# Varying an antibody Fv against a carrier domain

The target is a carrier domain-containing protein from Janthinobacterium.

Target sequence: MNLFEQCLVDLLADLTNAERGAISLTTTLDQQGVDSFVALRLARAIHDRTGIELELETLFDYPSVRQLAQHLQARAAQTAGAV

Starting Fv, numbered sequentially along each chain: VH: QVQLVQSGAEVKKPGASVKLSCKASGFTFTDHYISWVRQAPGQGLEWMGEIDPEDGETNYAQKFQGRVTITADTSTSTAYMELSSLRSEDTAVYYCAREAGLKPSRGRLYFRLGFESWGQGTLVTVSS VL: DIQMTQSPSSLSASVGDKVTITCHASQGGFTLVAWYQQKPGKAPKPLIYAASILASGVPSRFSGGGSGADYTLTISSLQPEDFATYYCQQYYKGRWTFGQGTKVEIK

Structure prediction before any mutation:
Amino acid sequence: MNLFEQCLVDLLADLTNAERGAISLTTTLDQQGVDSFVALRLARAIHDRTGIELELETLFDYPSVRQLAQHLQARAAQTAGAV
Amino acid sequence: QVQLVQSGAEVKKPGASVKLSCKASGFTFTDHYISWVRQAPGQGLEWMGEIDPEDGETNYAQKFQGRVTITADTSTSTAYMELSSLRSEDTAVYYCAREAGLKPSRGRLYFRLGFESWGQGTLVTVSS
Amino acid sequence: DIQMTQSPSSLSASVGDKVTITCHASQGGFTLVAWYQQKPGKAPKPLIYAASILASGVPSRFSGGGSGADYTLTISSLQPEDFATYYCQQYYKGRWTFGQGTKVEIK
């Protein structure tokens, strides 16, 4: 499990009051209790730690923990190489 | 190539102020955050604050709030750091550093990853 | 607000040794830790971003890992040029924090 997957699991478990083991990497976020309110709180928690402004549209494009984490990992690598 | 060239060494007495400069070249100055980091002799790195050169907004470490002022002049691509009410414990090498990657823009994902390019450092000595 | 504590504060090792340096954040949870190398009289040089992404030009013997509150920098086979002090760094809510540093001496 990569850094972004572990981060998203931890944040979602906290925001949805679920055990970490109950968070699925492959099931869509909305099927795991992420409505628009939880999504905004997730985006805020990510922004606090990364500086990125995660748009809700990104959650539709990458609707599972695995897909979103892979996207974030790729963007971090691109940012690190962009200079 | 990317360069950050800092002003020369300073010797100050307690109670004085010092203003250091950091001239940037090889990149678009307004596209990157600039930070100031200091290092007392034999000690570790200590982040002091940052500036967004585009709009002049700053963030300061709590320890330096009220004593540090960071500014930028976009016409000369130069960042400045002024530290007031100097004490002997302010004796340190002061670095400017450019953040890795571009500043956030609307609709783009941008990570605050850390610092990529550093100036050569400026020694400030505060002695009575 | 977040404090970064490195372990050990210093170490001595031989060329070819595997060296591991740890960084502990006072606040748990996700952290995009960066790692820097600093040689005497020089500005720091970036090694790792986002806990595990090698900065440009950094040899593959360097690697990073960890999650939550605990992060590591590993040198798989220590070389003479790796004598330096190493710092971790993180970002939280508009502020950066460095660890106190780990001095690596080659014996």

All structures and effects reported here are computed predictions, not measurements.

## 1. VH position 112

Does changing VH arginine 112 to serine tighten or loosen binding relative to the starting design, our incumbent?

Result: Predicted binding is far looser. In CDR-H3, Arg112 lies against target Thr50 and Gly51 and makes a backbone-to-backbone hydrogen bond with Thr50. Serine keeps that bond and adds another, but gives up the packing, and VH Phe111 also loses contact with Thr50. The extra bond apparently cannot replace arginine's fit.

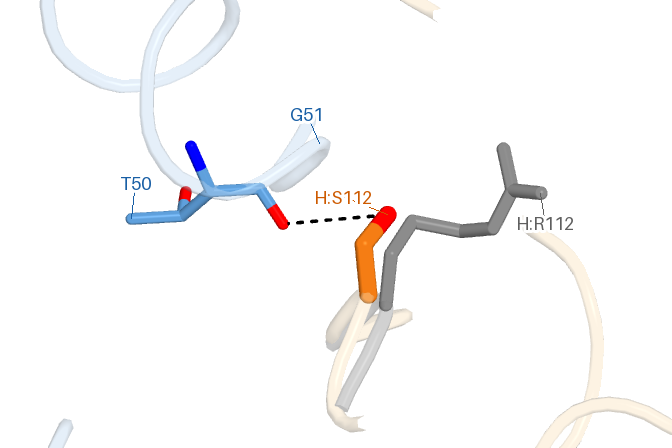
VH arginine 112 to serine beside target Thr50 and Gly51, with the old side chain gray, the new one orange and the target blue. In every panel, a dashed line is a polar contact in that particular model; the discussion ignores those that don't recur across predictions.

## 2. VH position 110

Does VH tyrosine 110 to threonine raise binding?

Result: It doesn't; predicted binding is about flat, and the incumbent stays. Tyrosine rests on target Thr79, whereas threonine only grazes Gly51, Ile52 and Thr79. The ring seems to contribute little.

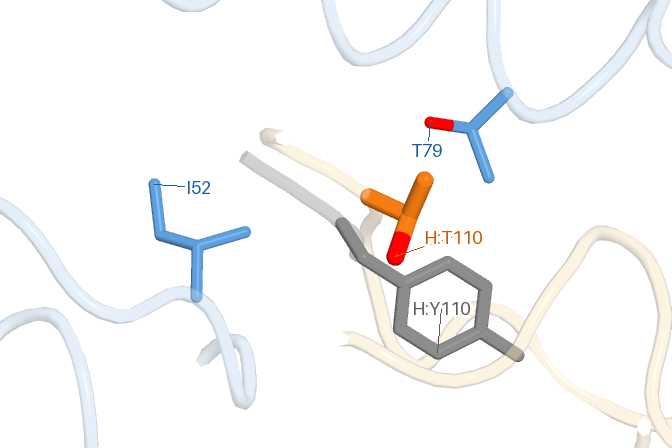
VH tyrosine 110 to threonine, with target Ile52 and Thr79.

## 3. VH position 112

What happens when the binder carries VH arginine 112 to leucine?

Result: Binding probably deteriorates sharply. No reliable pose emerges to compare with arginine's contacts at target Thr50 and Gly51. Since serine also falls short, arginine's long, flexible shape or its charge may matter. Arg112 stays.

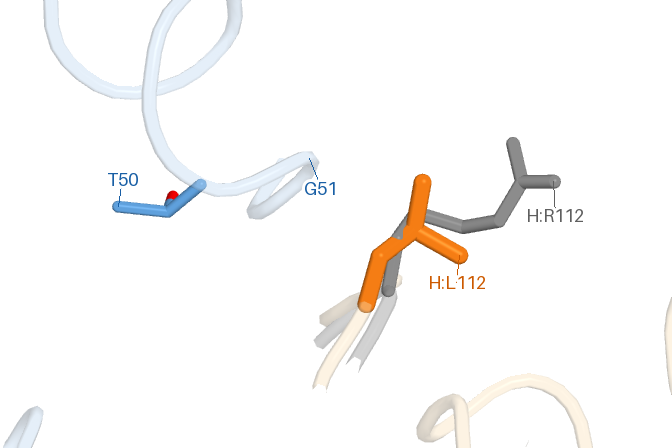
VH arginine 112 to leucine, with target Thr50 and Gly51.

## 4. VH positions 109, 110 and 116; VL position 93

Is binding tighter or looser with VH leucine 109 to threonine, tyrosine 110 to isoleucine and glutamate 116 to glycine, plus VL lysine 93 to glutamate?

Result: Far looser in the prediction, so none is kept. In the incumbent, VH Leu109 touches target Ile52, Leu54, His71 and Arg75; VH Tyr110 and Glu116 meet Thr79 and Val83, respectively; and VL Lys93 meets Asp48. The variant cannot be placed confidently, and no single substitution can be blamed.

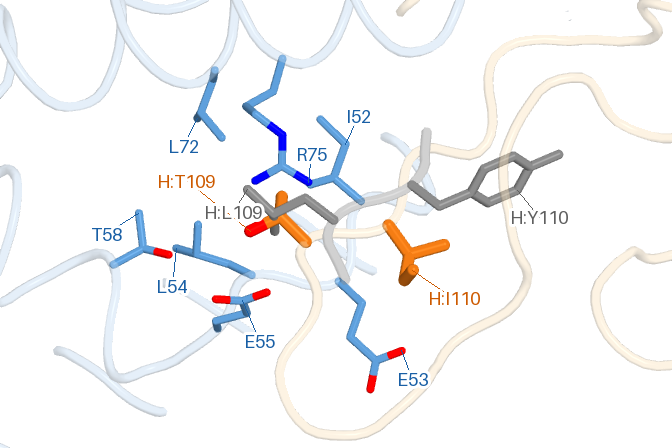
VH leucine 109 to threonine and tyrosine 110 to isoleucine, with target residues including Ile52, Leu54 and Arg75.

## 5. VH positions 104 and 106; VL positions 29 and 30

Do VH proline 104 to lysine and arginine 106 to glycine, with VL glycine 29 to aspartate and phenylalanine 30 to tyrosine, raise binding?

Result: They do in the prediction, and this variant becomes the incumbent. In CDR-L1, Gly29 has no steady contact, but Asp29 forms a salt bridge and a backbone hydrogen bond with target Arg49, despite the like charge of target Asp10 nearby. VL Tyr30 keeps phenylalanine's contacts with target Leu3 and Cys7, trades Phe4, Arg49 and Thr50 for Gln6 and Asp10, and hydrogen-bonds to Asp10. VL Thr31 now leans on Arg49.

Neither new VH residue touches the target steadily. The polar VL contacts are a plausible explanation, but the four substitutions share the credit.

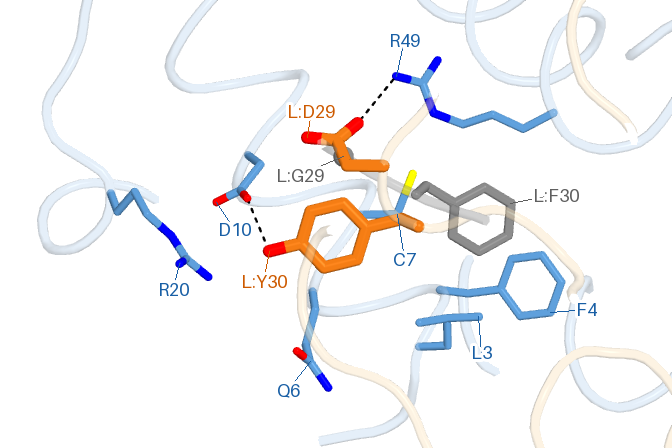
VL phenylalanine 30 to tyrosine and glycine 29 to aspartate, with target residues including Leu3, Cys7, Asp10 and Arg49.

## 6. VL position 91

What does VL tyrosine 91 to leucine do to binding?

Result: Binding probably drops steeply, and the incumbent stands. Tyr91, in CDR-L3, covers target Arg49, Thr50 and Gly51, where a helix gives way to a loop. Leucine yields no dependable pose, suggesting that hydrophobicity alone cannot replace the broad ring.

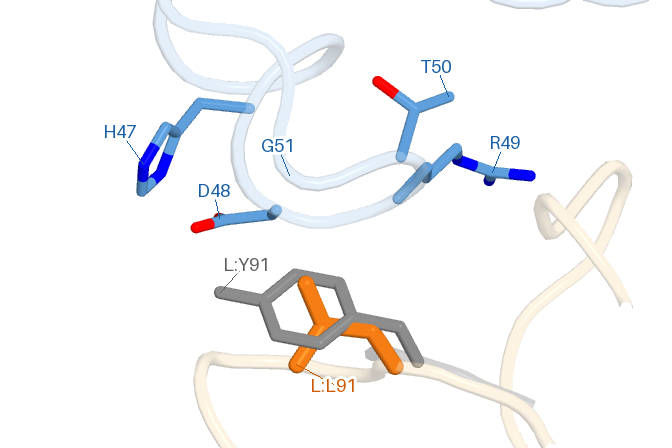
VL tyrosine 91 to leucine, with target His47 through Gly51.

## 7. VL position 93

Does VL lysine 93 to glutamate, on its own, tighten or loosen binding?

Result: It is predicted to loosen it greatly, so lysine stays. Both residues pack against target Asp48 and bond to it backbone to backbone, but glutamate brings two negative charges together. VH Leu109 gains some packing, yet the VL Asp29 salt bridge disappears, as do the VH Arg112 backbone bond and VH Phe111 contact with target Thr50. Repulsion may be unsettling the wider interface.

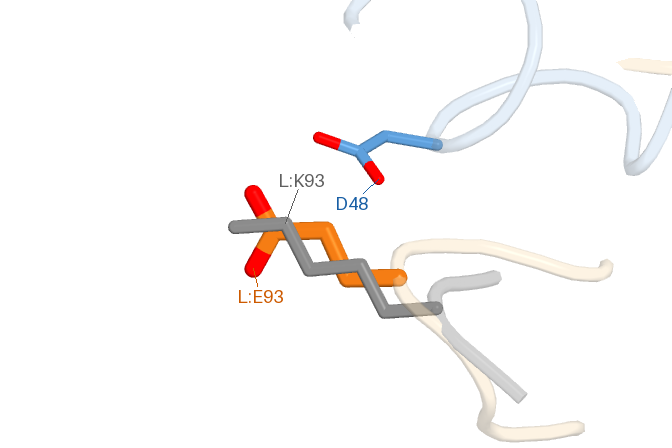
VL lysine 93 to glutamate, with target Asp48.

## 8. VH positions 108 and 112; VL positions 32 and 53

Do VH arginine 108 to asparagine and arginine 112 to glutamine, with VL leucine 32 to glycine and isoleucine 53 to alanine, raise binding?

Result: They don't; predicted binding is much lower, and all are dropped. The variant has no trustworthy pose. VH Arg108 has no steady contact to lose, but VL Leu32 covers target Phe4 and Thr50, and VL Ile53 covers Ala76 and Ala77. Trimming both plausibly removes useful packing, though losing VH Arg112 might be enough by itself.

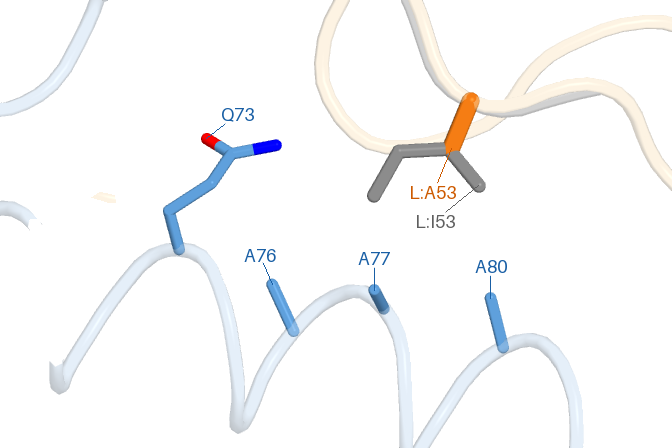
VL isoleucine 53 to alanine, overlaid on the earlier design's pose, with target Gln73, Ala76, Ala77 and Ala80.

## 9. VL position 92

What happens to binding with VL tyrosine 92 to histidine?

Result: It probably weakens greatly, so tyrosine stays. Tyr92 lies against target Asp48 and Arg49, while the histidine variant's placement is uncertain. A smaller, more polar ring may cover these side chains less well.

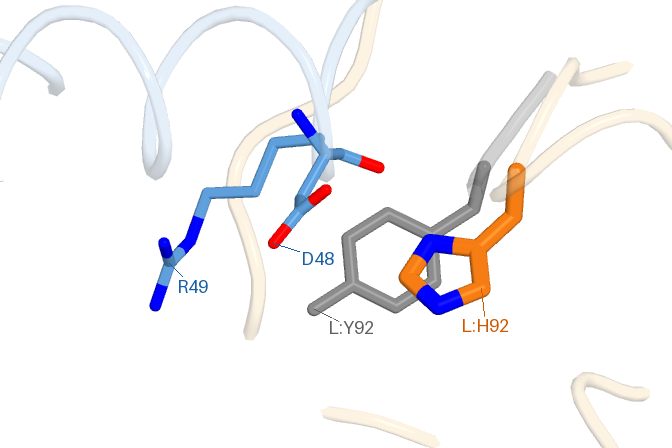
VL tyrosine 92 to histidine, with target Asp48 and Arg49.

## 10. VL position 91

Is binding tighter or looser with VL tyrosine 91 to serine?

Result: Much looser, by prediction, and the incumbent is unchanged. No reliable pose emerges. Serine offers a hydroxyl but little surface to cover target Arg49 through Gly51. Together with the leucine variant, this points to the ring's importance.

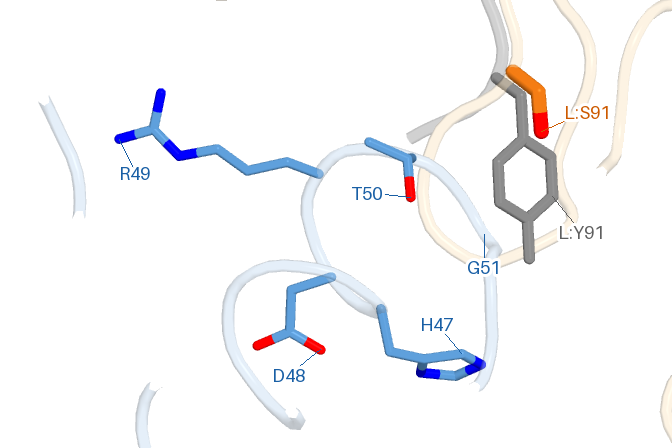
VL tyrosine 91 to serine, with target His47 through Gly51.

## 11. VH positions 32 and 102

Do VH histidine 32 to tyrosine and leucine 102 to glycine raise binding?

Result: They are predicted to, making this the new incumbent. Neither position, in CDR-H1 and CDR-H3 respectively, touches the target steadily before or after. Contacts don't explain the gain, though a change in loop shape might.

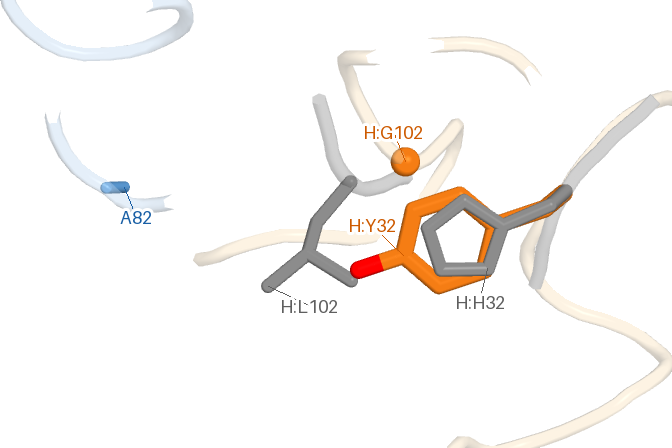
VH leucine 102 to glycine and histidine 32 to tyrosine, with target Ala82.

## 12. VH position 109

What follows from VH leucine 109 to glycine?

Result: Binding probably stays level, and leucine is retained. Its packing on target Ile52 gives way to a backbone hydrogen bond with Arg75, while VL Tyr91 loses touch with target Gly51. The leucine side chain appears dispensable.

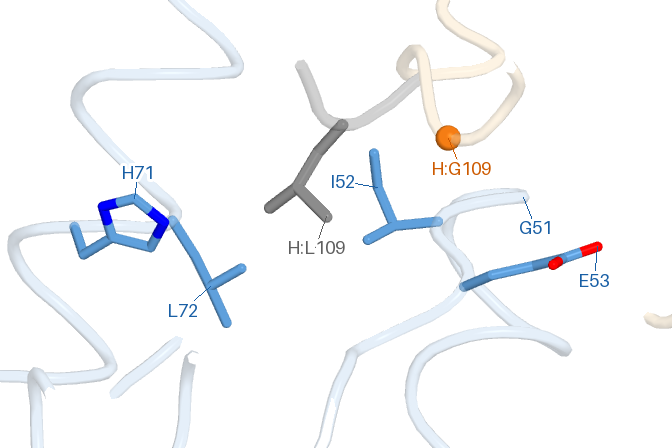
VH leucine 109 to glycine, with target residues including Gly51, Ile52 and His71.

## 13. VH positions 109 and 112; VL positions 49 and 92

Is binding tighter or looser with VH leucine 109 to tyrosine and arginine 112 to tyrosine, plus VL tyrosine 49 to tryptophan and tyrosine 92 to leucine?

Result: Predicted binding is far looser, so the incumbent holds. Several contacts are new. VH Tyr109 leaves target Ile52 for Leu54 and Arg75 and hydrogen-bonds to Thr58 and His71. VH Arg108 pairs with target Glu55, and VL Trp49, in the framework, presses more fully on Ala80.

However, VH Tyr112 touches target Gly51 without arginine's bond to Thr50, VL Leu92 only brushes Asp48 and Arg49, and VL Tyr91 loses Arg49 and Thr50. The gains elsewhere seem unable to offset a weaker grip on this stretch.

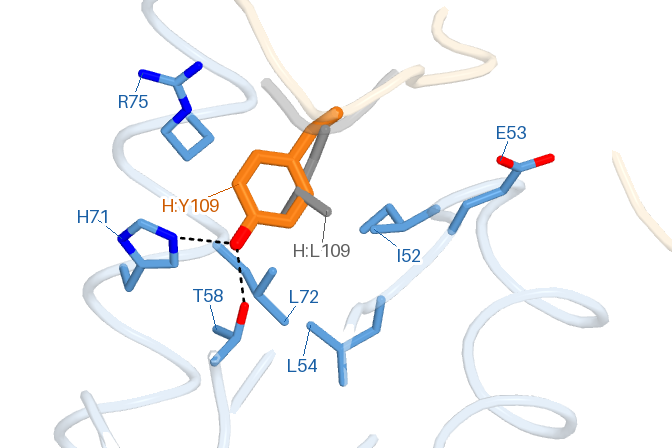
VH leucine 109 to tyrosine, with target residues including Leu54, Thr58, His71 and Arg75.

## 14. VH position 100

Does VH alanine 100 to valine raise binding?

Result: It does in the prediction, and the variant becomes the incumbent. Alanine, in CDR-H3, only skims target Thr79 and Val83. Valine packs against Ala80, though VH Glu116 loses contact with Val83. The two extra methyl groups probably fill space beside the target's last helix.

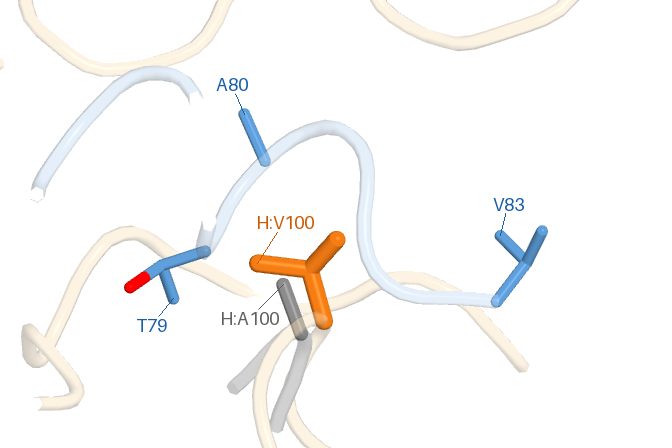
VH alanine 100 to valine, with target Thr79, Ala80 and Val83.

## 15. VH positions 100 and 113; VL positions 29 and 91

What happens with VH valine 100 to isoleucine and leucine 113 to phenylalanine, plus VL aspartate 29 to valine and tyrosine 91 to asparagine?

Result: Binding probably deteriorates badly, and none is kept. The variant has no dependable pose. Larger VH side chains might crowd target Thr79 and Ala80, VL Val29 cannot form a salt bridge with target Arg49, and VL position 91 again lacks its ring. These effects cannot be separated.

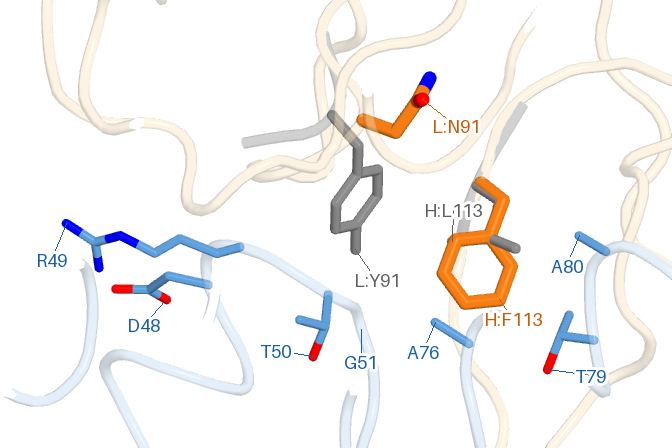
VH leucine 113 to phenylalanine and VL tyrosine 91 to asparagine, overlaid on the earlier design's pose, with target Asp48 through Gly51, Ala76, Thr79 and Ala80.

## What the predictions favor

The best design is variant 14, which also carries the substitutions from variants 5 and 11. It is predicted to bind far better than the start, with a confidently modelled interface.

Final sequence: VH: QVQLVQSGAEVKKPGASVKLSCKASGFTFTDYYISWVRQAPGQGLEWMGEIDPEDGETNYAQKFQGRVTITADTSTSTAYMELSSLRSEDTAVYYCAREVGGKKSGGRLYFRLGFESWGQGTLVTVSS VL: DIQMTQSPSSLSASVGDKVTITCHASQGDYTLVAWYQQKPGKAPKPLIYAASILASGVPSRFSGGGSGADYTLTISSLQPEDFATYYCQQYYKGRWTFGQGTKVEIK

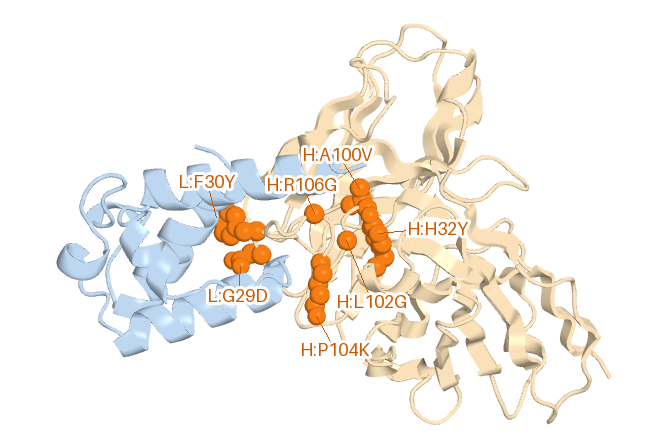
The final complex, with the target pale blue, the binder pale orange and side chains that differ from the start as orange spheres.

The predictions favor a close grip on target Asp48 through Gly51, using tyrosine at VL 91 and 92, lysine at VL 93 and arginine at VH 112. Aspartate at VL 29 and tyrosine at VL 30 complement target Arg49 and Asp10, though their benefit is seen only as part of a group.

Hydrophobic side chains supply much of the rest. VH Phe111, never varied, spans target Phe4, Thr50, Ile52, Leu72, Arg75, Ala76 and Thr79. VL Leu32 covers Phe4 and Thr50, while VL Ile53, VH Leu113 and VH Val100 line the target's last helix, where valine is favored over alanine. VH 109 and 110 each tolerate a smaller residue.

The predictions argue against negative charge at VL 93 beside target Asp48, replacing either CDR-L3 tyrosine or VH Arg112, and adding contacts elsewhere at the expense of those around target Thr50.